Engineer: The target is a DUF982 domain-containing protein from Rhizobium: MALDTFEHPIYAQRKYFVQEVAGLDDVFDFLDEWPQEKRGITYEVMLDACRKAANRQLPASVVAANFSRFLKKHGKLADMEDVPLHLRRVSDRNVSGI

The starting antibody Fv is: VH: QVQLQESGPGLVKPSETLSLTCTVSGFSKGGIARHWVRQAPGKGLEWLGVIRLGGVTLYNTPFTSRLTISVDTSKNQFSLKLSSVTAADTAVYYCARELDLALQHWGQGTLVTVSS VL: EIVLTQSPDFQSVTPKEKVTITCRASQSVGRRLHWYQQKPDQSPKLLIKHATTLDSGIPSRFSGSGSGTDFTLTINSLEAEDAATYYCQQKLNGLLTFGQGTKLEIK

The two are predicted to dock like this:
Amino acid sequence: MALDTFEHPIYAQRKYFVQEVAGLDDVFDFLDEWPQEKRGITYEVMLDACRKAANRQLPASVVAANFSRFLKKHGKLADMEDVPLHLRRVSDRNVSGI
Amino acid sequence: QVQLQESGPGLVKPSETLSLTCTVSGFSKGGIARHWVRQAPGKGLEWLGVIRLGGVTLYNTPFTSRLTISVDTSKNQFSLKLSSVTAADTAVYYCARELDLALQHWGQGTLVTVSS
Amino acid sequence: EIVLTQSPDFQSVTPKEKVTITCRASQSVGRRLHWYQQKPDQSPKLLIKHATTLDSGIPSRFSGSGSGTDFTLTINSLEAEDAATYYCQQKLNGLLTFGQGTKLEIK
């Protein structure tokens, strides 16, 4: 499992689709499109956590937990029953061995 | 509506630096990831790199030593510099803007020829 | 590097036929795969994002399917204006690659 990969994917609700967030880069992708007018303290804390993890100063599991809380606070955390069936998967990480 | 336009010299001499600017106009709320893609004559699309959130750049592996992407937010522009060019760098260069994680908006492209 | 291999490289087809183009990734990209159309002397145009989602304004004769490593672009009842080169593109860990392209020519 890569250091920037989450043990369990997080599903983030976007305007037109549900994004599978399986690692640090997916979190950066989500934050990059977060509305500018909503970039307050919780956004800055989340971004700082991502930068620390990119510099190996914070575990990916902590980013995952923080990102789940960020999504829940902003009403963007998708529940499993709301996740489209094609996004519900067993982990494909067990084969890659990276 | 968002529009992108590439600008810069169409002819560059070997060993010199290719320099292009992309000007973004129109309404552009949302995604800020900005990409450069090129296409050699008769060939496929080749991704060069991106500048995204916080000024973070990622470059395609063959270009990591020669490529610089930068942004000027006051002018709503982002730029490409590719050093030490050869004839192999002759291509149409596109700028593109990411939205919904896909390359939604593209400039019309500008041909850059590397020749003596 | 993730390599995307498209098939076929070239296809000559009759209008109103169904056309299938495949894209195979060298490793799983999940649903992080997008399709573009490029007509001669034009910029690429986004057709399908996230493997299956039609971009706004794209005719319903286009559809996408697949996940993981195997993906398909389908054009039902091909029209003359669909003569173009089609590219798949993936983004995993922030790095993008394109397939080599599939050129469709209409008889």

Where do they meet?

Analyst: At an acidic helix carrying target Asp25, Asp26, Asp29, Asp32 and Glu33, with hydrophobic Phe17, Leu31 and Leu47 nearby. All structures and outcomes here are computed predictions, plausible but unverified. Numbering is sequential along each chain. Antibody residues are marked heavy-chain or light-chain, and the rest are the target's. Each mutant is compared with the template, the best design so far.

Engineer: Is heavy-chain Leu53Asn better, worse or a tie?

Analyst: A predicted tie. This CDR-H2 leucine rests against Leu31, Asp32 and Leu47. Asparagine gives up that packing but keeps the backbone hydrogen bond to Asp32 and adds a bond to Tyr43, which may compensate.

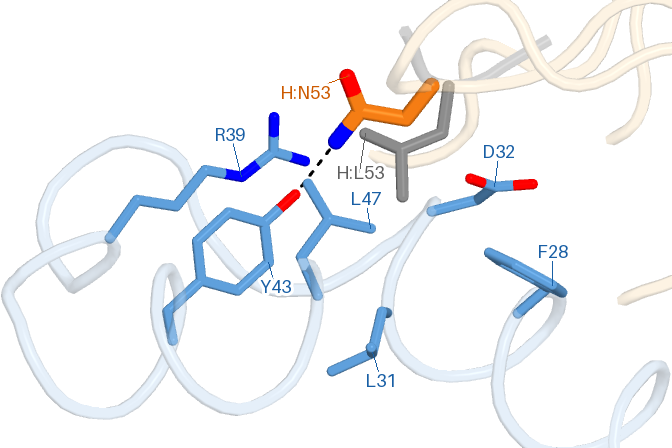
Heavy-chain Leu53Asn near Leu31, Asp32, Tyr43 and Leu47, with the old side chain gray, the new orange and target residues blue. Each close-up shows one of several predicted models, with close polar atoms joined by dashes; the text goes by what most predictions agree on, which may be fewer bonds.

Engineer: Should heavy-chain Arg52Glu strengthen or weaken binding?

Analyst: It is predicted to weaken it greatly. Arginine forms salt bridges with Asp25 and Asp29, which would probably repel glutamate. The mutant cannot be placed reliably, so its contacts are unknown.

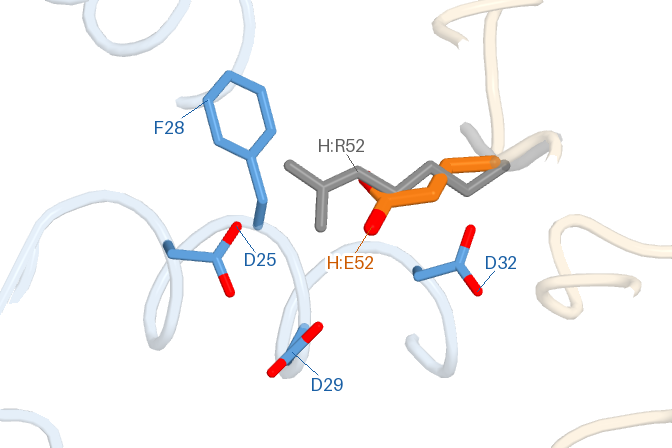
Heavy-chain Arg52Glu overlaid on the template's pose, near Asp25 and Asp29.

Engineer: Tell me whether heavy-chain Leu101Arg with light-chain Gly94Lys binds better or worse.

Analyst: Far worse in the prediction, with no dependable pose. The CDR-H3 leucine lies against Arg14, Phe17, Gln19 and Asp29, while the glycine only grazes Asp25. Arginine may fit the leucine's niche poorly, but either mutation could be responsible.

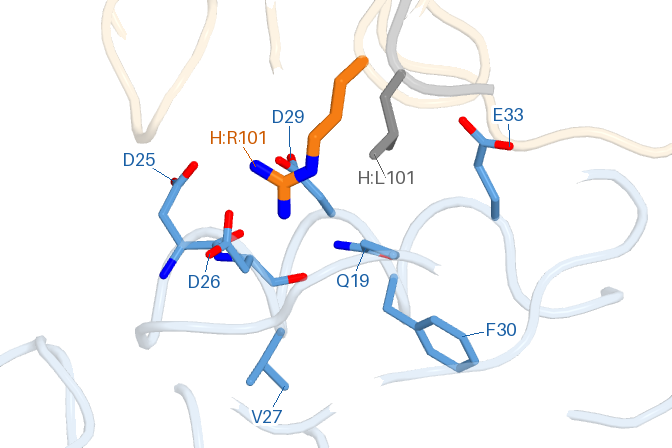
Heavy-chain Leu101Arg overlaid on the template's pose, near Gln19, Asp29 and Glu33.

Engineer: Would heavy-chain Ile32Phe with light-chain Arg31Asp improve our hit?

Analyst: Yes, a predicted improvement, and this becomes the template. The arginine has no stable contact, whereas aspartate touches and hydrogen-bonds to His86. Phenylalanine trades isoleucine's packing on Asp32 for a backbone hydrogen bond. The pose shifts, bringing light-chain Ser67 against His86 and costing contacts with Leu47 and Asp26. This pair alone cannot apportion the credit.

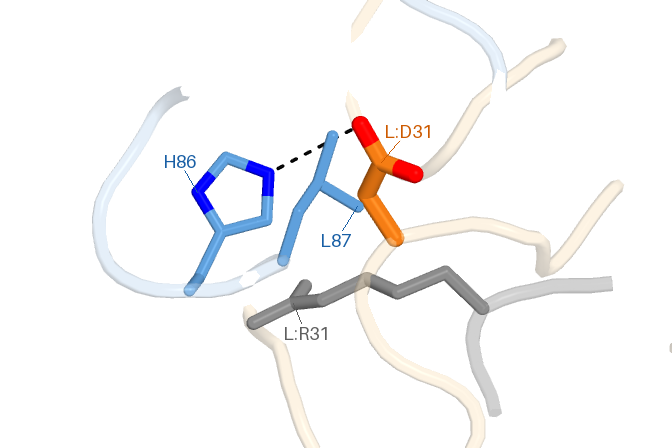
Light-chain Arg31Asp beside His86 and Leu87.

Engineer: How would you tag heavy-chain Glu98Gln: better, worse or tie?

Analyst: Better, as modelled, so it is carried forward. The CDR-H3 glutamate sits near Asp29 and Glu33, both also negative. Glutamine is similar in size but neutral, which probably relieves repulsion, and it hydrogen-bonds to Asp29. Packing on Leu31, Leu47 and Glu33 grows, although heavy-chain Arg52 loses its Asp29 salt bridge.

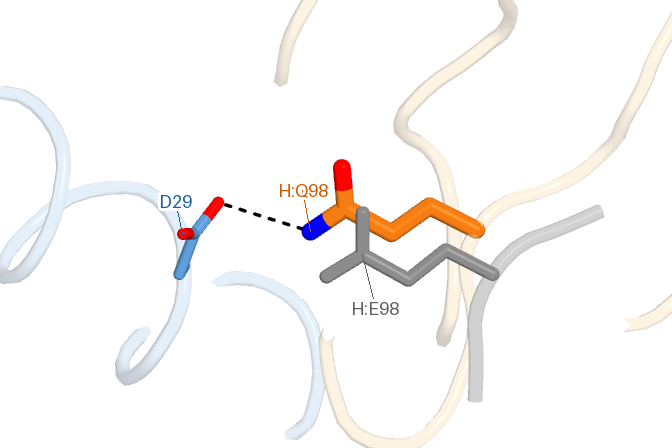
Heavy-chain Glu98Gln beside Asp29.

Engineer: Does heavy-chain Gly31Arg with light-chain Gly94Asn strengthen or weaken binding?

Analyst: The pair is predicted to weaken it. Arginine loses glycine's backbone bond with Asp32 and approaches the like-charged Arg51. Heavy-chain Phe32 and Ala33 lose their Asp32 bonds too. Asparagine keeps the backbone bond to Asp25 and adds packing, so arginine is the likelier cause, though unproven.

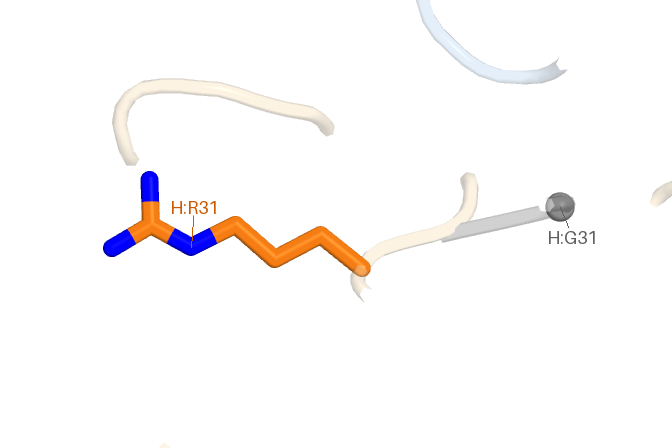
Heavy-chain Gly31Arg with the template overlaid on the new pose and no target residue close enough to draw.

Engineer: Does reverting with heavy-chain Phe32Ile leave binding better or worse?

Analyst: Neither; computed binding is about equal, and phenylalanine stays. Both residues bond to Asp32 through the backbone. That suggests light-chain Arg31Asp supplies most of the earlier pair's gain.

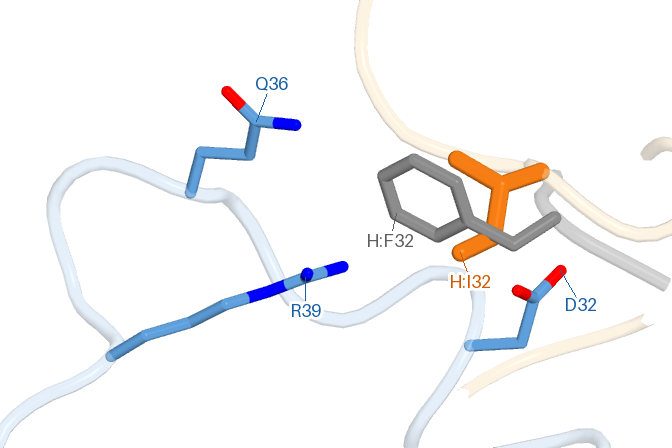
Heavy-chain Phe32Ile near Asp32, Gln36 and Arg39.

Engineer: Would heavy-chain Phe32Leu and Asp100Phe together improve on the template?

Analyst: No, the prediction is a lateral change. The positions keep their backbone bonds to Asp32 and Glu33, respectively. Removing the negative charge near Glu33 brings no evident benefit in this pair.

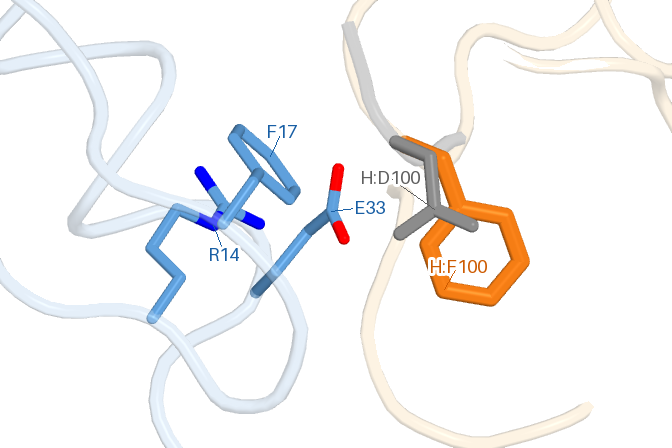
Heavy-chain Asp100Phe near Arg14, Phe17 and Glu33.

Engineer: Tag heavy-chain Asp100Ser with light-chain Arg32Lys: better, worse or tie.

Analyst: A computed tie. Serine preserves the backbone bond to Glu33. Lysine loses arginine's salt bridge with Glu20 but still reaches Glu20's backbone and pairs with Asp26, so much of the arrangement survives.

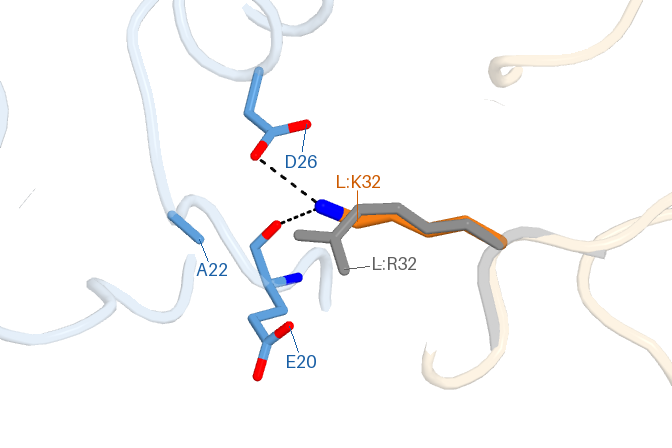
Light-chain Arg32Lys near Glu20 and Asp26.

Engineer: Do heavy-chain Gly31Asp and Leu101Ile together strengthen or weaken binding?

Analyst: Neither; predicted binding holds about level. Aspartate only brushes Asp32, and CDR-H1 loses three backbone bonds there. Isoleucine keeps leucine's contacts, adds Arg14 and bonds to Glu33 through its backbone, while heavy-chain Arg52 gains salt bridges with Asp29 and Asp32. Gains and losses may cancel.

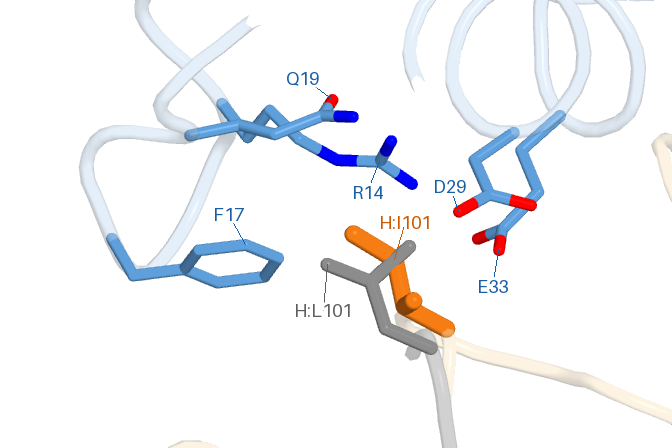
Heavy-chain Leu101Ile among Arg14, Phe17, Gln19, Asp29 and Glu33.

Engineer: Is binding better or worse with heavy-chain Ala33Asn?

Analyst: About equal, as modelled. Asparagine retains alanine's backbone bond to Asp32, leans against that residue and hydrogen-bonds to Asp29. The contacts don't explain why these additions bring no gain.

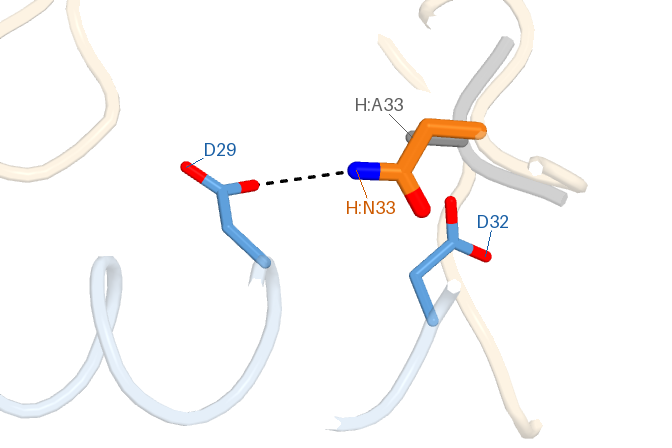
Heavy-chain Ala33Asn beside Asp29 and Asp32.

Engineer: Would switching to light-chain Arg32His improve our hit?

Analyst: No, it is a predicted sideways move. Histidine keeps the bond to Glu20's backbone but exchanges salt bridges with Glu20 and Asp26 for packing on Gln19 and Glu20. A full positive charge seems dispensable here.

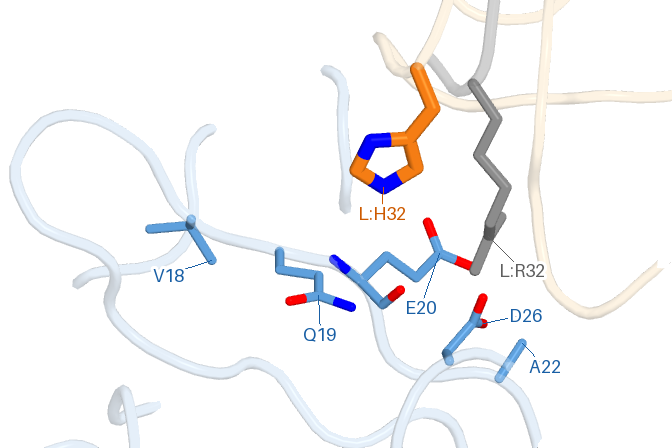
Light-chain Arg32His near Gln19, Glu20 and Asp26.

Engineer: Better, worse or tie for light-chain Asp31Glu?

Analyst: A tie in the prediction. Aspartate hydrogen-bonds to His86 and touches both it and Leu87. The longer glutamate keeps only the His86 packing, so that hydrogen bond appears inessential.

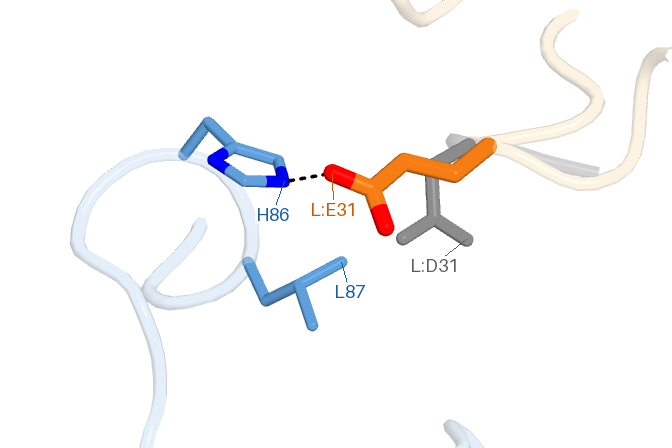
Light-chain Asp31Glu beside His86 and Leu87.

Engineer: Is heavy-chain Leu53Ile expected to strengthen or weaken binding?

Analyst: It is expected to strengthen it, and it joins the template. Isoleucine keeps leucine's contacts with Leu31 and Leu47 and adds Asp32. Branching closer to the backbone may suit this patch's shape.

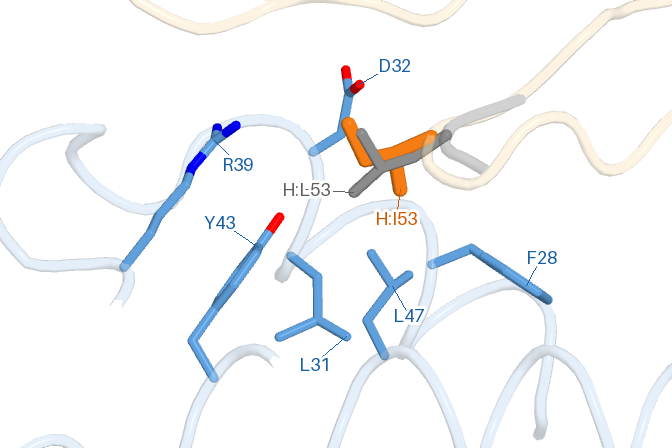
Heavy-chain Leu53Ile near Leu31, Asp32 and Leu47.

Engineer: Tell me whether heavy-chain Gly31Arg and Leu99Ile together leave binding better or worse.

Analyst: Worse, as computed. Arginine loses glycine's backbone bond and merely skims Asp32 and Arg39, while heavy-chain Phe32 also loses its Asp32 bond. Isoleucine largely gives up leucine's contact with Glu33. Both mutants carrying this arginine decline, but neither isolates it. Lost backbone bonds cannot be the whole explanation, since the heavy-chain Gly31Asp pair loses them and ties.

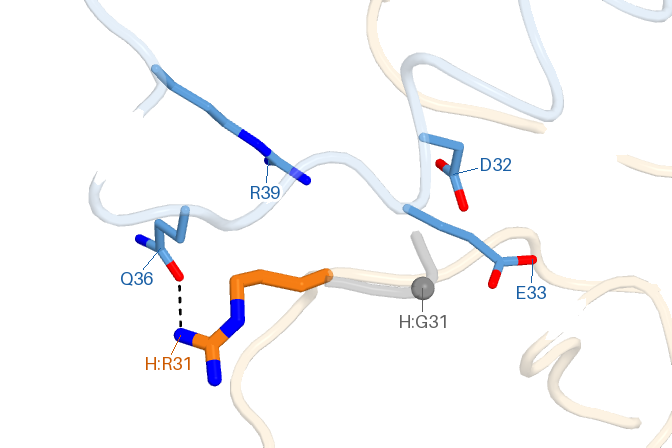
Heavy-chain Gly31Arg near Asp32 and Arg39.

Engineer: Would heavy-chain Asp100Phe alone improve on the template?

Analyst: No, predicted binding is much the same. The charge near Glu33 disappears, the backbone bond remains, and the ring gains no contact. This position apparently works through its backbone.

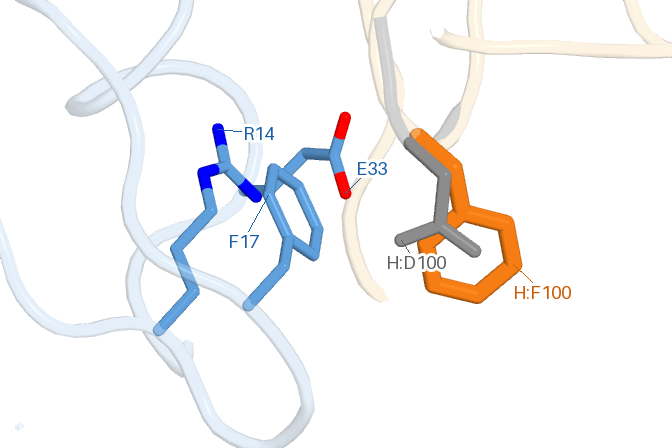
Heavy-chain Asp100Phe beside Arg14, Phe17 and Glu33.

Engineer: Which tag fits heavy-chain Thr57Leu: better, worse or tie?

Analyst: A modelled tie. Neither side chain makes lasting contact from this CDR-H2 position, which probably explains it.

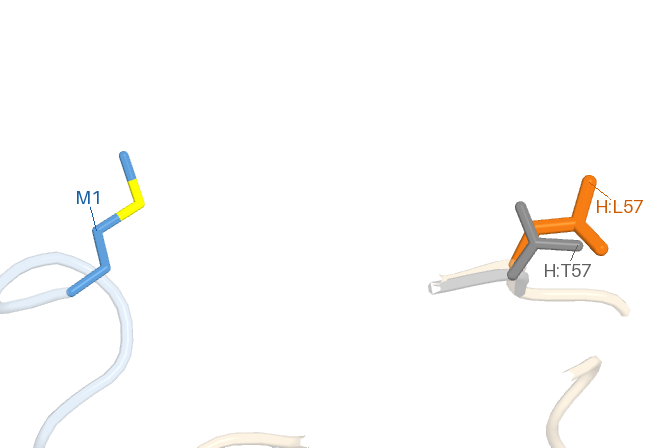
Heavy-chain Thr57Leu with Met1.

Engineer: Which design ranks best overall?

Analyst: The one combining heavy-chain Ile32Phe, Leu53Ile and Glu98Gln with light-chain Arg31Asp. It is predicted to bind far better than the start, with a confidently modelled interface: VH: QVQLQESGPGLVKPSETLSLTCTVSGFSKGGFARHWVRQAPGKGLEWLGVIRIGGVTLYNTPFTSRLTISVDTSKNQFSLKLSSVTAADTAVYYCARQLDLALQHWGQGTLVTVSS VL: EIVLTQSPDFQSVTPKEKVTITCRASQSVGDRLHWYQQKPDQSPKLLIKHATTLDSGIPSRFSGSGSGTDFTLTINSLEAEDAATYYCQQKLNGLLTFGQGTKLEIK

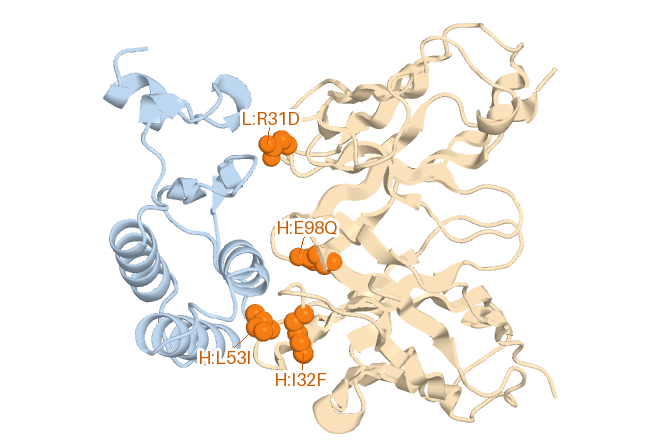
The final complex, with the target pale blue, the binder pale orange and side chains that differ from the start as orange spheres.

Engineer: What does this target want from a binder?

Analyst: The predictions favor positive or neutral polar side chains facing the acidic helix: heavy-chain Arg52 at Asp25, light-chain Lys91 at Asp25 and Asp29, and heavy-chain Gln98 at Asp29. On the flanks they favor aliphatic packing, with heavy-chain Ile53 against Leu31 and Leu47, and leucine or perhaps isoleucine at heavy-chain 101 against Phe17. Near His86, either acidic residue at light-chain 31 appears preferable to arginine.

Backbone hydrogen bonds link heavy-chain 31 to 33 with Asp32, and heavy-chain 100 with Glu33. These positions tolerate several side chains, as does light-chain 32, though glycine is the cautious choice at heavy-chain 31. The predictions argue against glutamate at heavy-chain 52 or 98. They also caution against adding positive charge just because the site is acidic: arginine at heavy-chain 31 or 101 and lysine at light-chain 94 appear only in paired mutants that fare worse.